Changes to a minibinder against a DUF2442 protein

The target is a DUF2442 domain-containing protein from Chitinophagaceae.

Target sequence: MITSHNKYDAIENLIYNEGLKIQSLEFSPTYREMFIHLTNDATFVVRTHQYPNLKKASVQQLKNFSLIGNGAGIHWPEVDEDLSLKGFLKELNVSWSHKRKD

Starting minibinder: MEYITAKIYNGYLGYLETKKKSYVLFFKISEDNKTLKAYVFGKFIKEKKVEDAEEEAEEFIEEFIDELEKQQ

Here is the predicted structure of the unmutated complex.
């Protein structure tokens, strides 16, 4: 298939054109929150349990993750979960505000 | 000419598209809530000491974006 559409939305531009990546992930002490640190020093927080495969995971299984795609996503092999930066930013989309239009 | 932001844990992630260039922005709210910092492509540009950074963040962002667009 040929993708002739080269217009990206803002989230896609941040990732694909500007190279925003996940730098690291840290869990809160209770493992109920994940702190996602981006390469531009921005940080956002997601609830671990909003992802069913992570909700049922043990602490040891949660700790067993790796960054994939050079920071495009996170993989948990023991619970077969992949989360992507695009997915995280899309969930934030509810909070995006558009301040100016020309 | 699009400008958007999203509130995140430590501030605001932003994206600005002008006629000539696009910008990846990060506006950091300090842990003590007294300082706002602006970053462009991860590089620190300016800071402002304030009384309540969470409350004053949107004005700081608008001022920074206006300044950045004037340089175009």
């Amino acid at each position: 298939m040929i993708t002739s559409h080269n217009k990206y939305d803002a989230i896609e531009n941040l990732i694909y054109n500007e190279g925003l990546k996940i730098q690291s992930l840290e869990f809160s002490p209770t493992y109920r929150e994940m702190f996602i640190h981006l390469t531009n020093d921005a940080t956002f927080v997601v609830r671990t349990h909003q992802y069913p495969n992570l909700k049922k995971a043990s602490v040891q299984q949660l700790k067993n993750f790796s960054l994939i795609g050079n920071g495009a996503g996170i993989h948990w092999p023991e619970v077969d979960e992949d989360l992507s930066l695009k997915g995280f930013l899309k969930e934030l989309n509810v909070s995006w505000s558009h301040k100016r239009k020309d | 000419m699009e400008y958007i932001t999203a509130k995140i844990y430590n501030g605001y992630l932003g994206y600005l598209e002008t006629k000539k260039k696009s910008y990846v922005l990060f506006f950091k709210i300090s842990e003590d809530n007294k300082t706002l910092k602006a970053y462009v492509f991860g590089k620190f540009i300016k800071e402002k000491k304030v009384e309540d950074a969470e409350e004053e963040a949107e004005e700081f962002i608008e001022e920074f974006i206006d300044e950045l667009e004037k340089q175009q």

All the structures and outcomes that follow are computed predictions, plausible but unverified by experiment.

1. We begin with Y3M, in the binder's first strand. Judged against the parent sequence, our best design so far, this mutant's predicted hold is neither firmer nor looser. Tyrosine rests against target K99, whereas methionine only grazes H98 and K99, so that packing seems dispensable. We keep Y3.

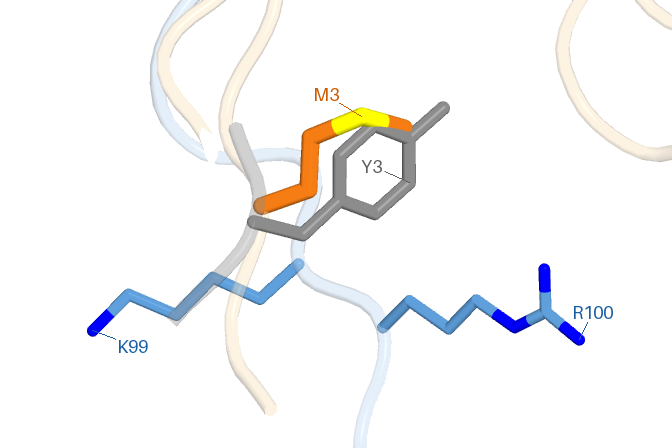
Y3M near target K99 and R100, with the old side chain gray, the new one orange and target residues blue. Dashes in these pictures mark polar contacts in a single prediction; the description keeps to bonds found in a majority of the models.

2. Further along that strand comes A6L. Predicted binding stays level. Alanine has no lasting contact, while the longer leucine reaches L92 in a target helix. That hydrophobic contact is apparently not enough, and A6 stays.

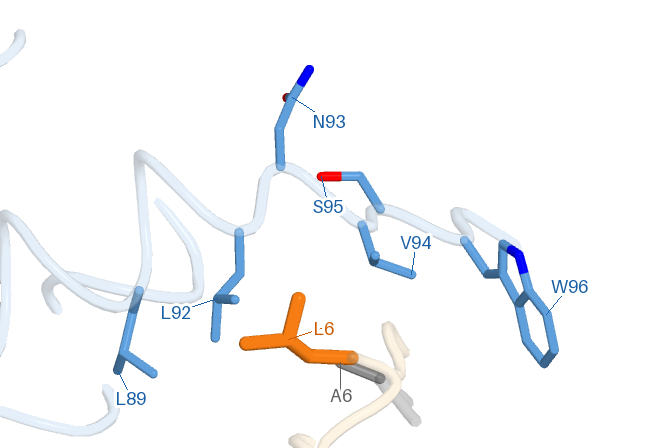
A6L near target L89, L92, N93 and W96.

3. Now, when it comes to E69V, in the binder's helix, modelled binding stays where it was. Glutamate only brushes target R100, so there is probably little to lose when valine lets go. We keep E69.

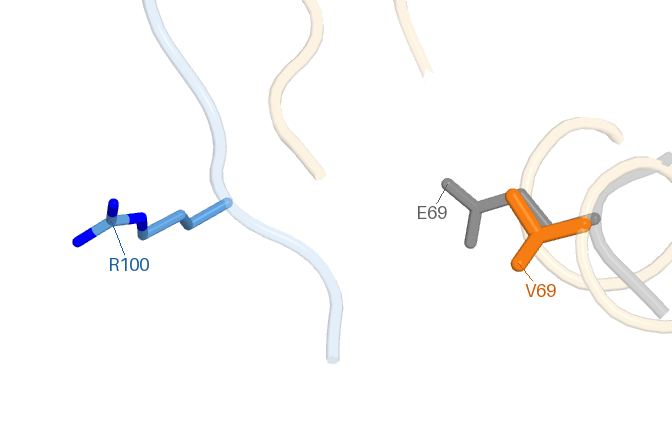
E69V near target R100.

4. Y15L, in the second strand, is expected to leave the binder about as able to bind. Tyrosine lies against target A10, N13 and L14 and hydrogen-bonds to N13; leucine keeps only L14 and adds W96. Other contacts come and go, perhaps cancelling out. Y15 stays.

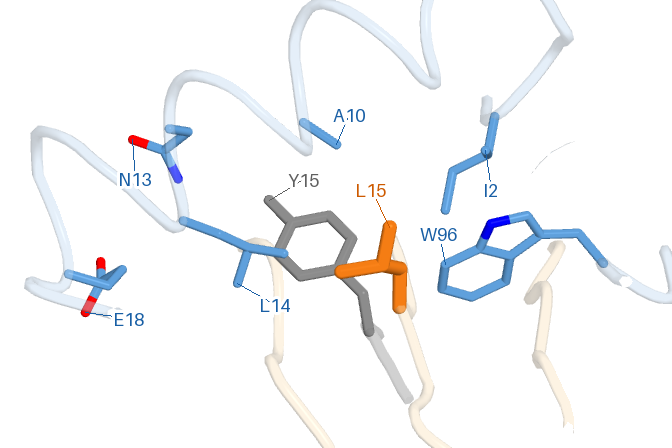
Y15L near target A10, N13, L14 and W96.

5. With I4V, in the first strand, the predicted hold is much like the parent sequence's. The smaller valine keeps target W96 but trades A10 for H98. New contacts elsewhere with target R100 and K101 bring no net benefit, so we keep I4.

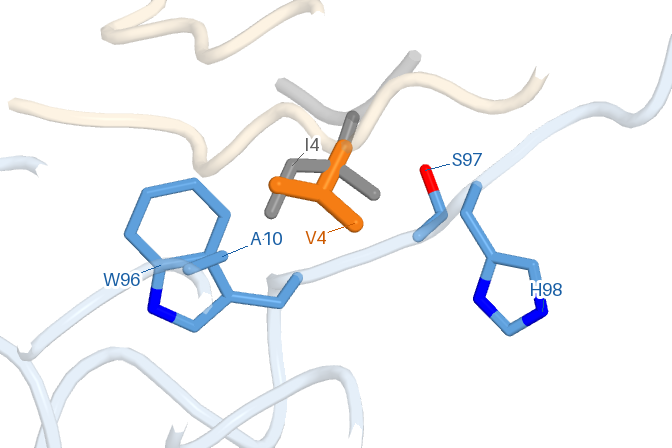
I4V near target A10, W96 and H98.

6. Given G14M, in the second strand, computed binding stays level. Glycine skims target L14, and methionine finds no steady partner, suggesting that its side chain points away from the interface. G14 remains.

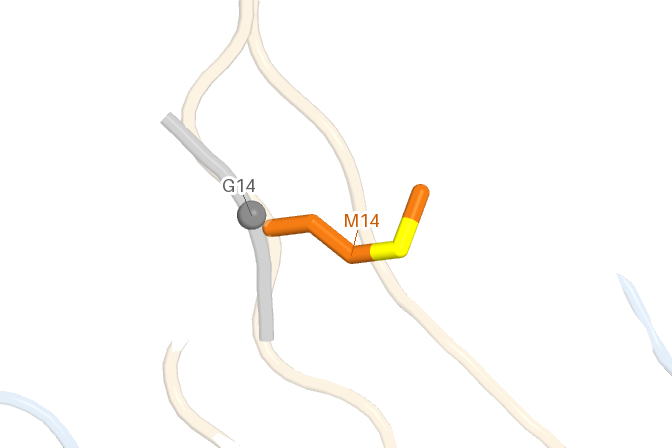
G14M, with no target residue close enough to be drawn.

7. As for I8W, in the loop after the first strand, predicted binding gets far worse. Isoleucine nestles against the target strand at A42, T43 and F44, but the mutant cannot be placed reliably on the target. Tryptophan is probably too bulky here, and we keep I8.

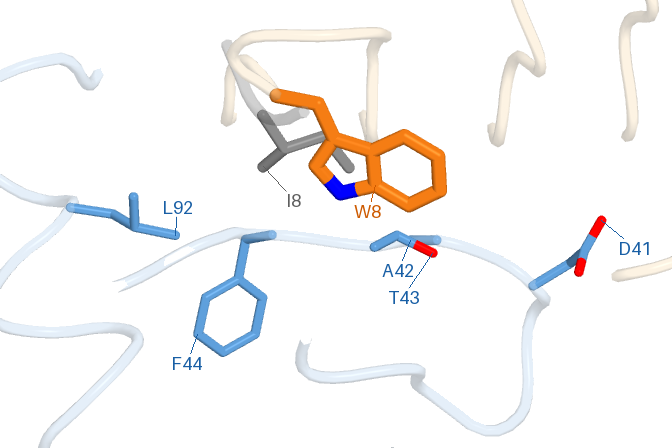
I8W laid onto the earlier design's pose, near target A42, T43 and F44.

8. A6I, in the first strand, is expected to leave the binder better able to bind. Where alanine has no steady contact, isoleucine meets target I11 and L92, and binder L13 gains target L89. Leucine at position 6 reaches only L92, so shape seems to matter: isoleucine branches near the backbone, which suits a strand and may fit this hydrophobic patch better. This becomes the parent sequence.

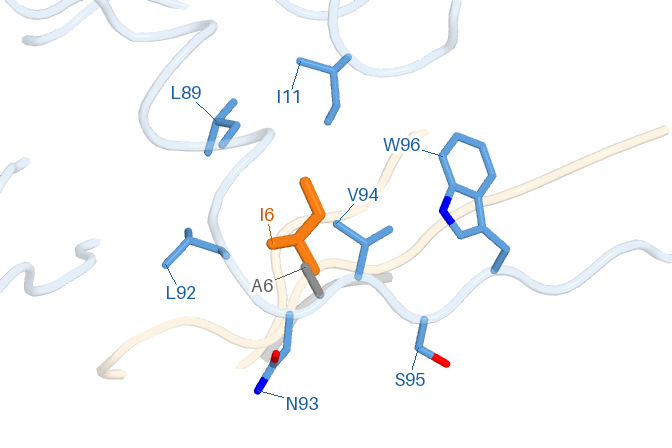
A6I near target I11, L89 and L92.

9. Next we pair M1W, at the binder's N-terminus, with I8V in the loop. The modelled grip is neither tighter nor looser. Methionine grazes target D102, while tryptophan leans on R100; valine keeps target T43 and F44 but loses A42. The changes may be harmless or may offset each other, and neither is kept.

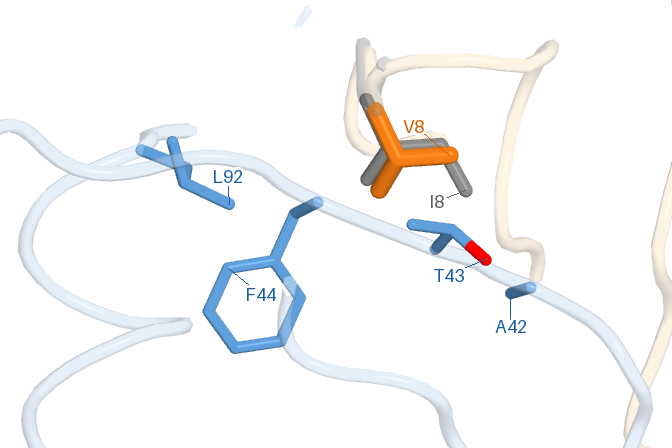
I8V near target A42, T43 and F44.

10. Given M1A at the terminus and E69K in the helix, predicted binding rises. Alanine gives up a faint touch on target D102, and lysine merely brushes target R100. These contacts do not explain the gain, and we cannot credit either change alone. Both enter the parent sequence.

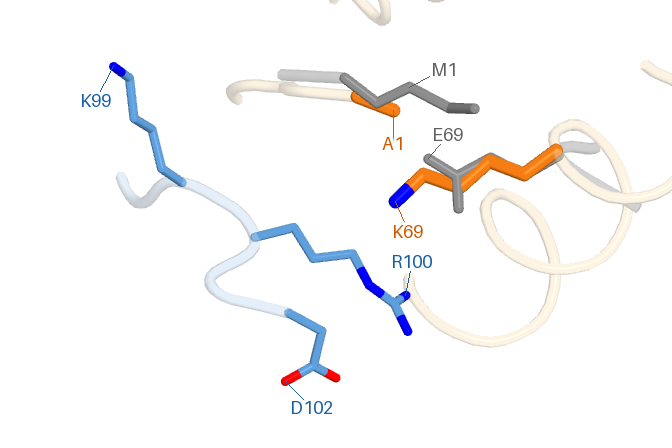
M1A and E69K with target K99, R100 and D102.

11. When it comes to Y9Q in the loop with V24H in the third strand, modelled binding gets much worse, and no dependable complex emerges. In the parent sequence, Y9 covers target F35, T43, F44 and V45, and V24 meets target L14 and E18. More polar side chains could spoil either patch. We take neither change.

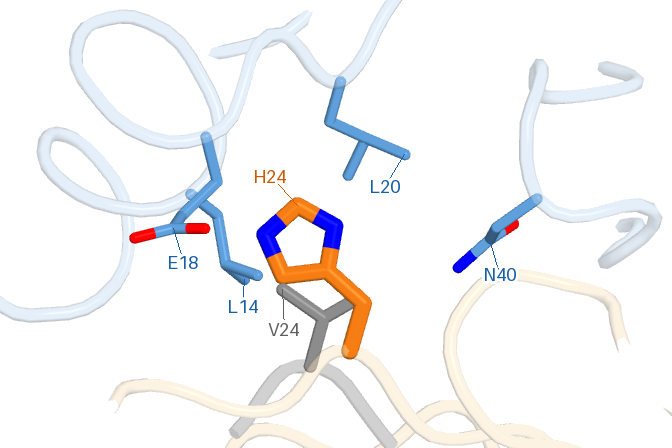
V24H near target L14, E18 and L20.

12. A1W, at the terminus, is predicted to leave the binder far less able to bind, with no reliable placement. Alanine has no steady contact to lose, so contacts do not explain this. Mutant 9 tolerates the same tryptophan alongside binder V8 and E69, suggesting that context matters. A1 stays.

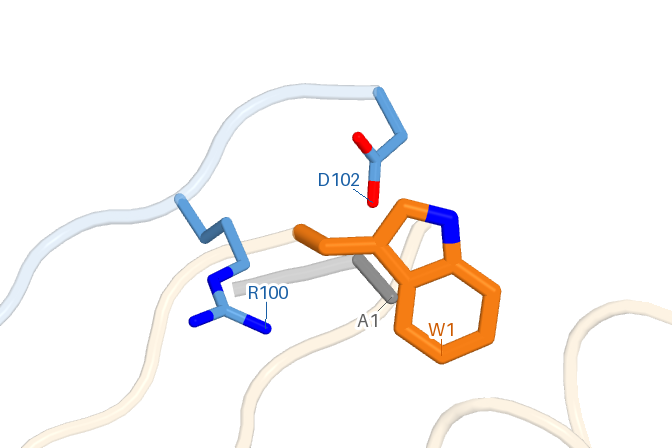
A1W near target R100 and D102.

13. Back in the first strand, consider Y3R. Against the parent sequence, its predicted hold is firmer. Tyrosine by now only skims target H98 and K99, and arginine has no steady partner. However, binder E2 now rests on target A10 and hydrogen-bonds to its backbone, while binder I4 gains target I11. The benefit may be indirect, through a better-seated strand. We carry R3 forward.

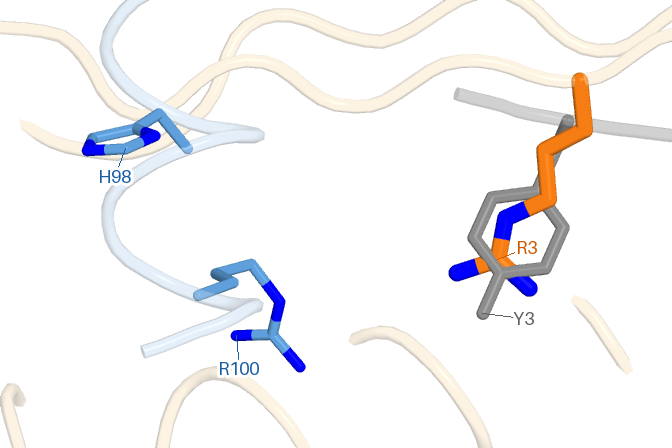
Y3R near target H98 and R100.

14. With Y9F in the loop and F26Y in the third strand, computed binding drops sharply. Both rings keep their partners: target F35 and T43 through V45 for position 9, and target D41 and A42 for position 26. Yet binder N10 loses its packing against target T43 and its hydrogen bonds to the D41 and T43 backbone. Removing one hydroxyl or adding the other may shift the loop. Neither is kept.

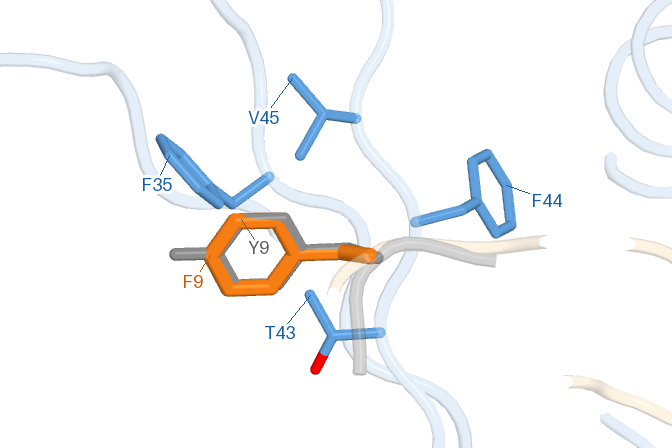
Y9F near target F35, T43, F44 and V45.

15. Now for terminal A1W together with T5Q in the first strand: predicted binding gets far worse, leaving no trustworthy arrangement to inspect. In the parent sequence, A1 has no steady contact and T5 lightly touches target N93 and W96. Since A1W is damaging alone in mutant 12, this pair says little about T5Q. We discard both.

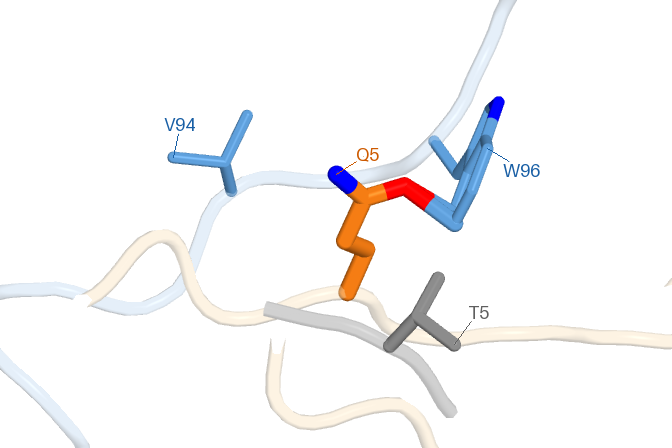
T5Q near target V94 and W96.

16. L13N, in the second strand, is expected to leave the binder much less able to bind. Leucine sits among target L14, L20 and L89, while the mutant's placement is uncertain. A polar amide is probably a poor match for that cluster of leucines. L13 stays.

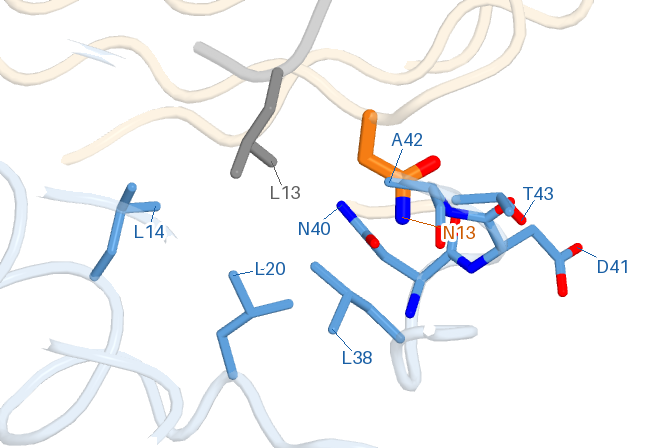
L13N laid onto the earlier design's pose, near target L14, L20 and L38.

17. Combine terminal A1W with L13M in the second strand, and the predicted hold is far looser than the parent sequence's. Without a reliable complex, we cannot tell whether methionine keeps leucine's contacts with target L14, L20 and L89. A1W alone could account for the loss. Neither change goes forward.

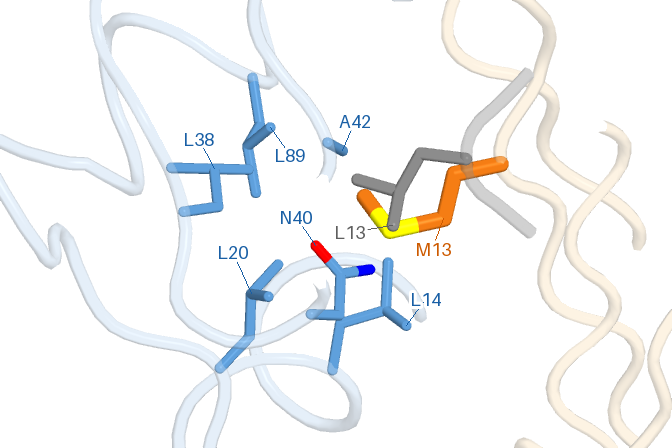
L13M near target L14, L20 and L89.

18. Given T5Q by itself, in the first strand, modelled binding drops steeply. Threonine grazes target N93 and W96, and glutamine only W96. Nearby, binder E2 loses its hydrogen bond and packing with target A10, and binder I4 loses target N93. The branched, strand-favoring threonine may keep these neighbors aligned. We retain T5.

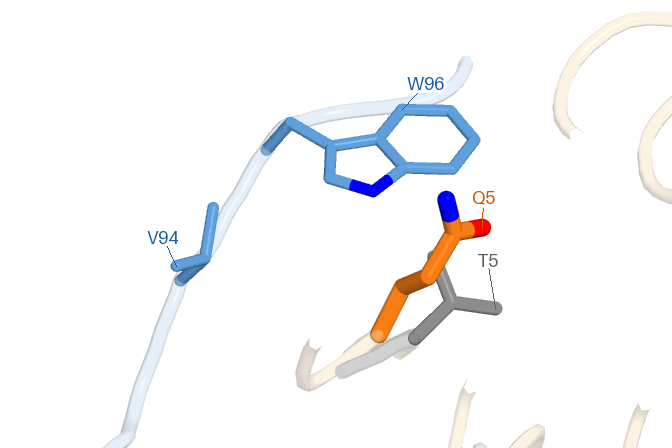
T5Q beside target V94 and W96.

The best design overall carries M1A, Y3R, A6I and E69K, and is predicted to bind far better than the starting one.

Final sequence: AERITIKIYNGYLGYLETKKKSYVLFFKISEDNKTLKAYVFGKFIKEKKVEDAEEEAEEFIEEFIDELKKQQ

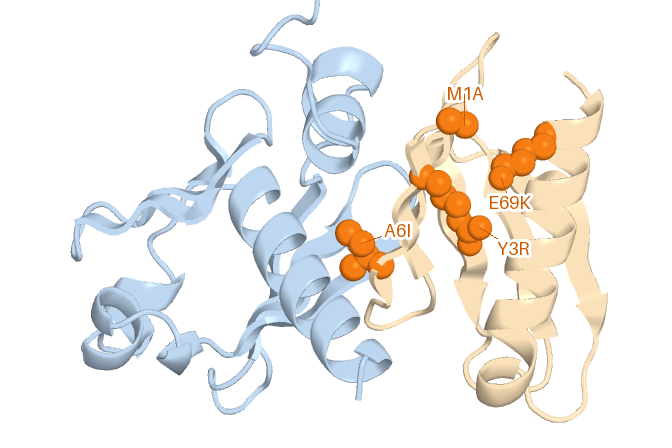
The final complex, with the target pale blue, the binder pale orange and the side chains changed by M1A, Y3R, A6I and E69K as orange spheres.

So what does this target want? Against its helices, the predictions favor hydrophobic side chains: binder I4 on target A10 and I11, binder I6 on target I11 and L92, and binder L13 among target L14, L20 and L89. Binder Y15 and V24 extend that surface over target L14. Position 6 prefers isoleucine to alanine or leucine, whereas positions 4 and 15 accept valine and leucine, respectively, in the starting design.

Along the target strand from D41 to V45, the predictions favor a compact aliphatic residue at binder position 8, the rings of binder Y9 and F26, and binder N10 hydrogen-bonding to the target backbone. They also favor binder residues with little direct contact: R3, T5, and A1 together with K69.

They argue against tryptophan at position 8, asparagine at 13, glutamine at 5 and, in the later parent sequences, tryptophan at 1. Y9Q with V24H and Y9F with F26Y are disfavored as pairs. Finally, extra contacts with the target's tail around R100 and K101 are no guarantee of better predicted binding.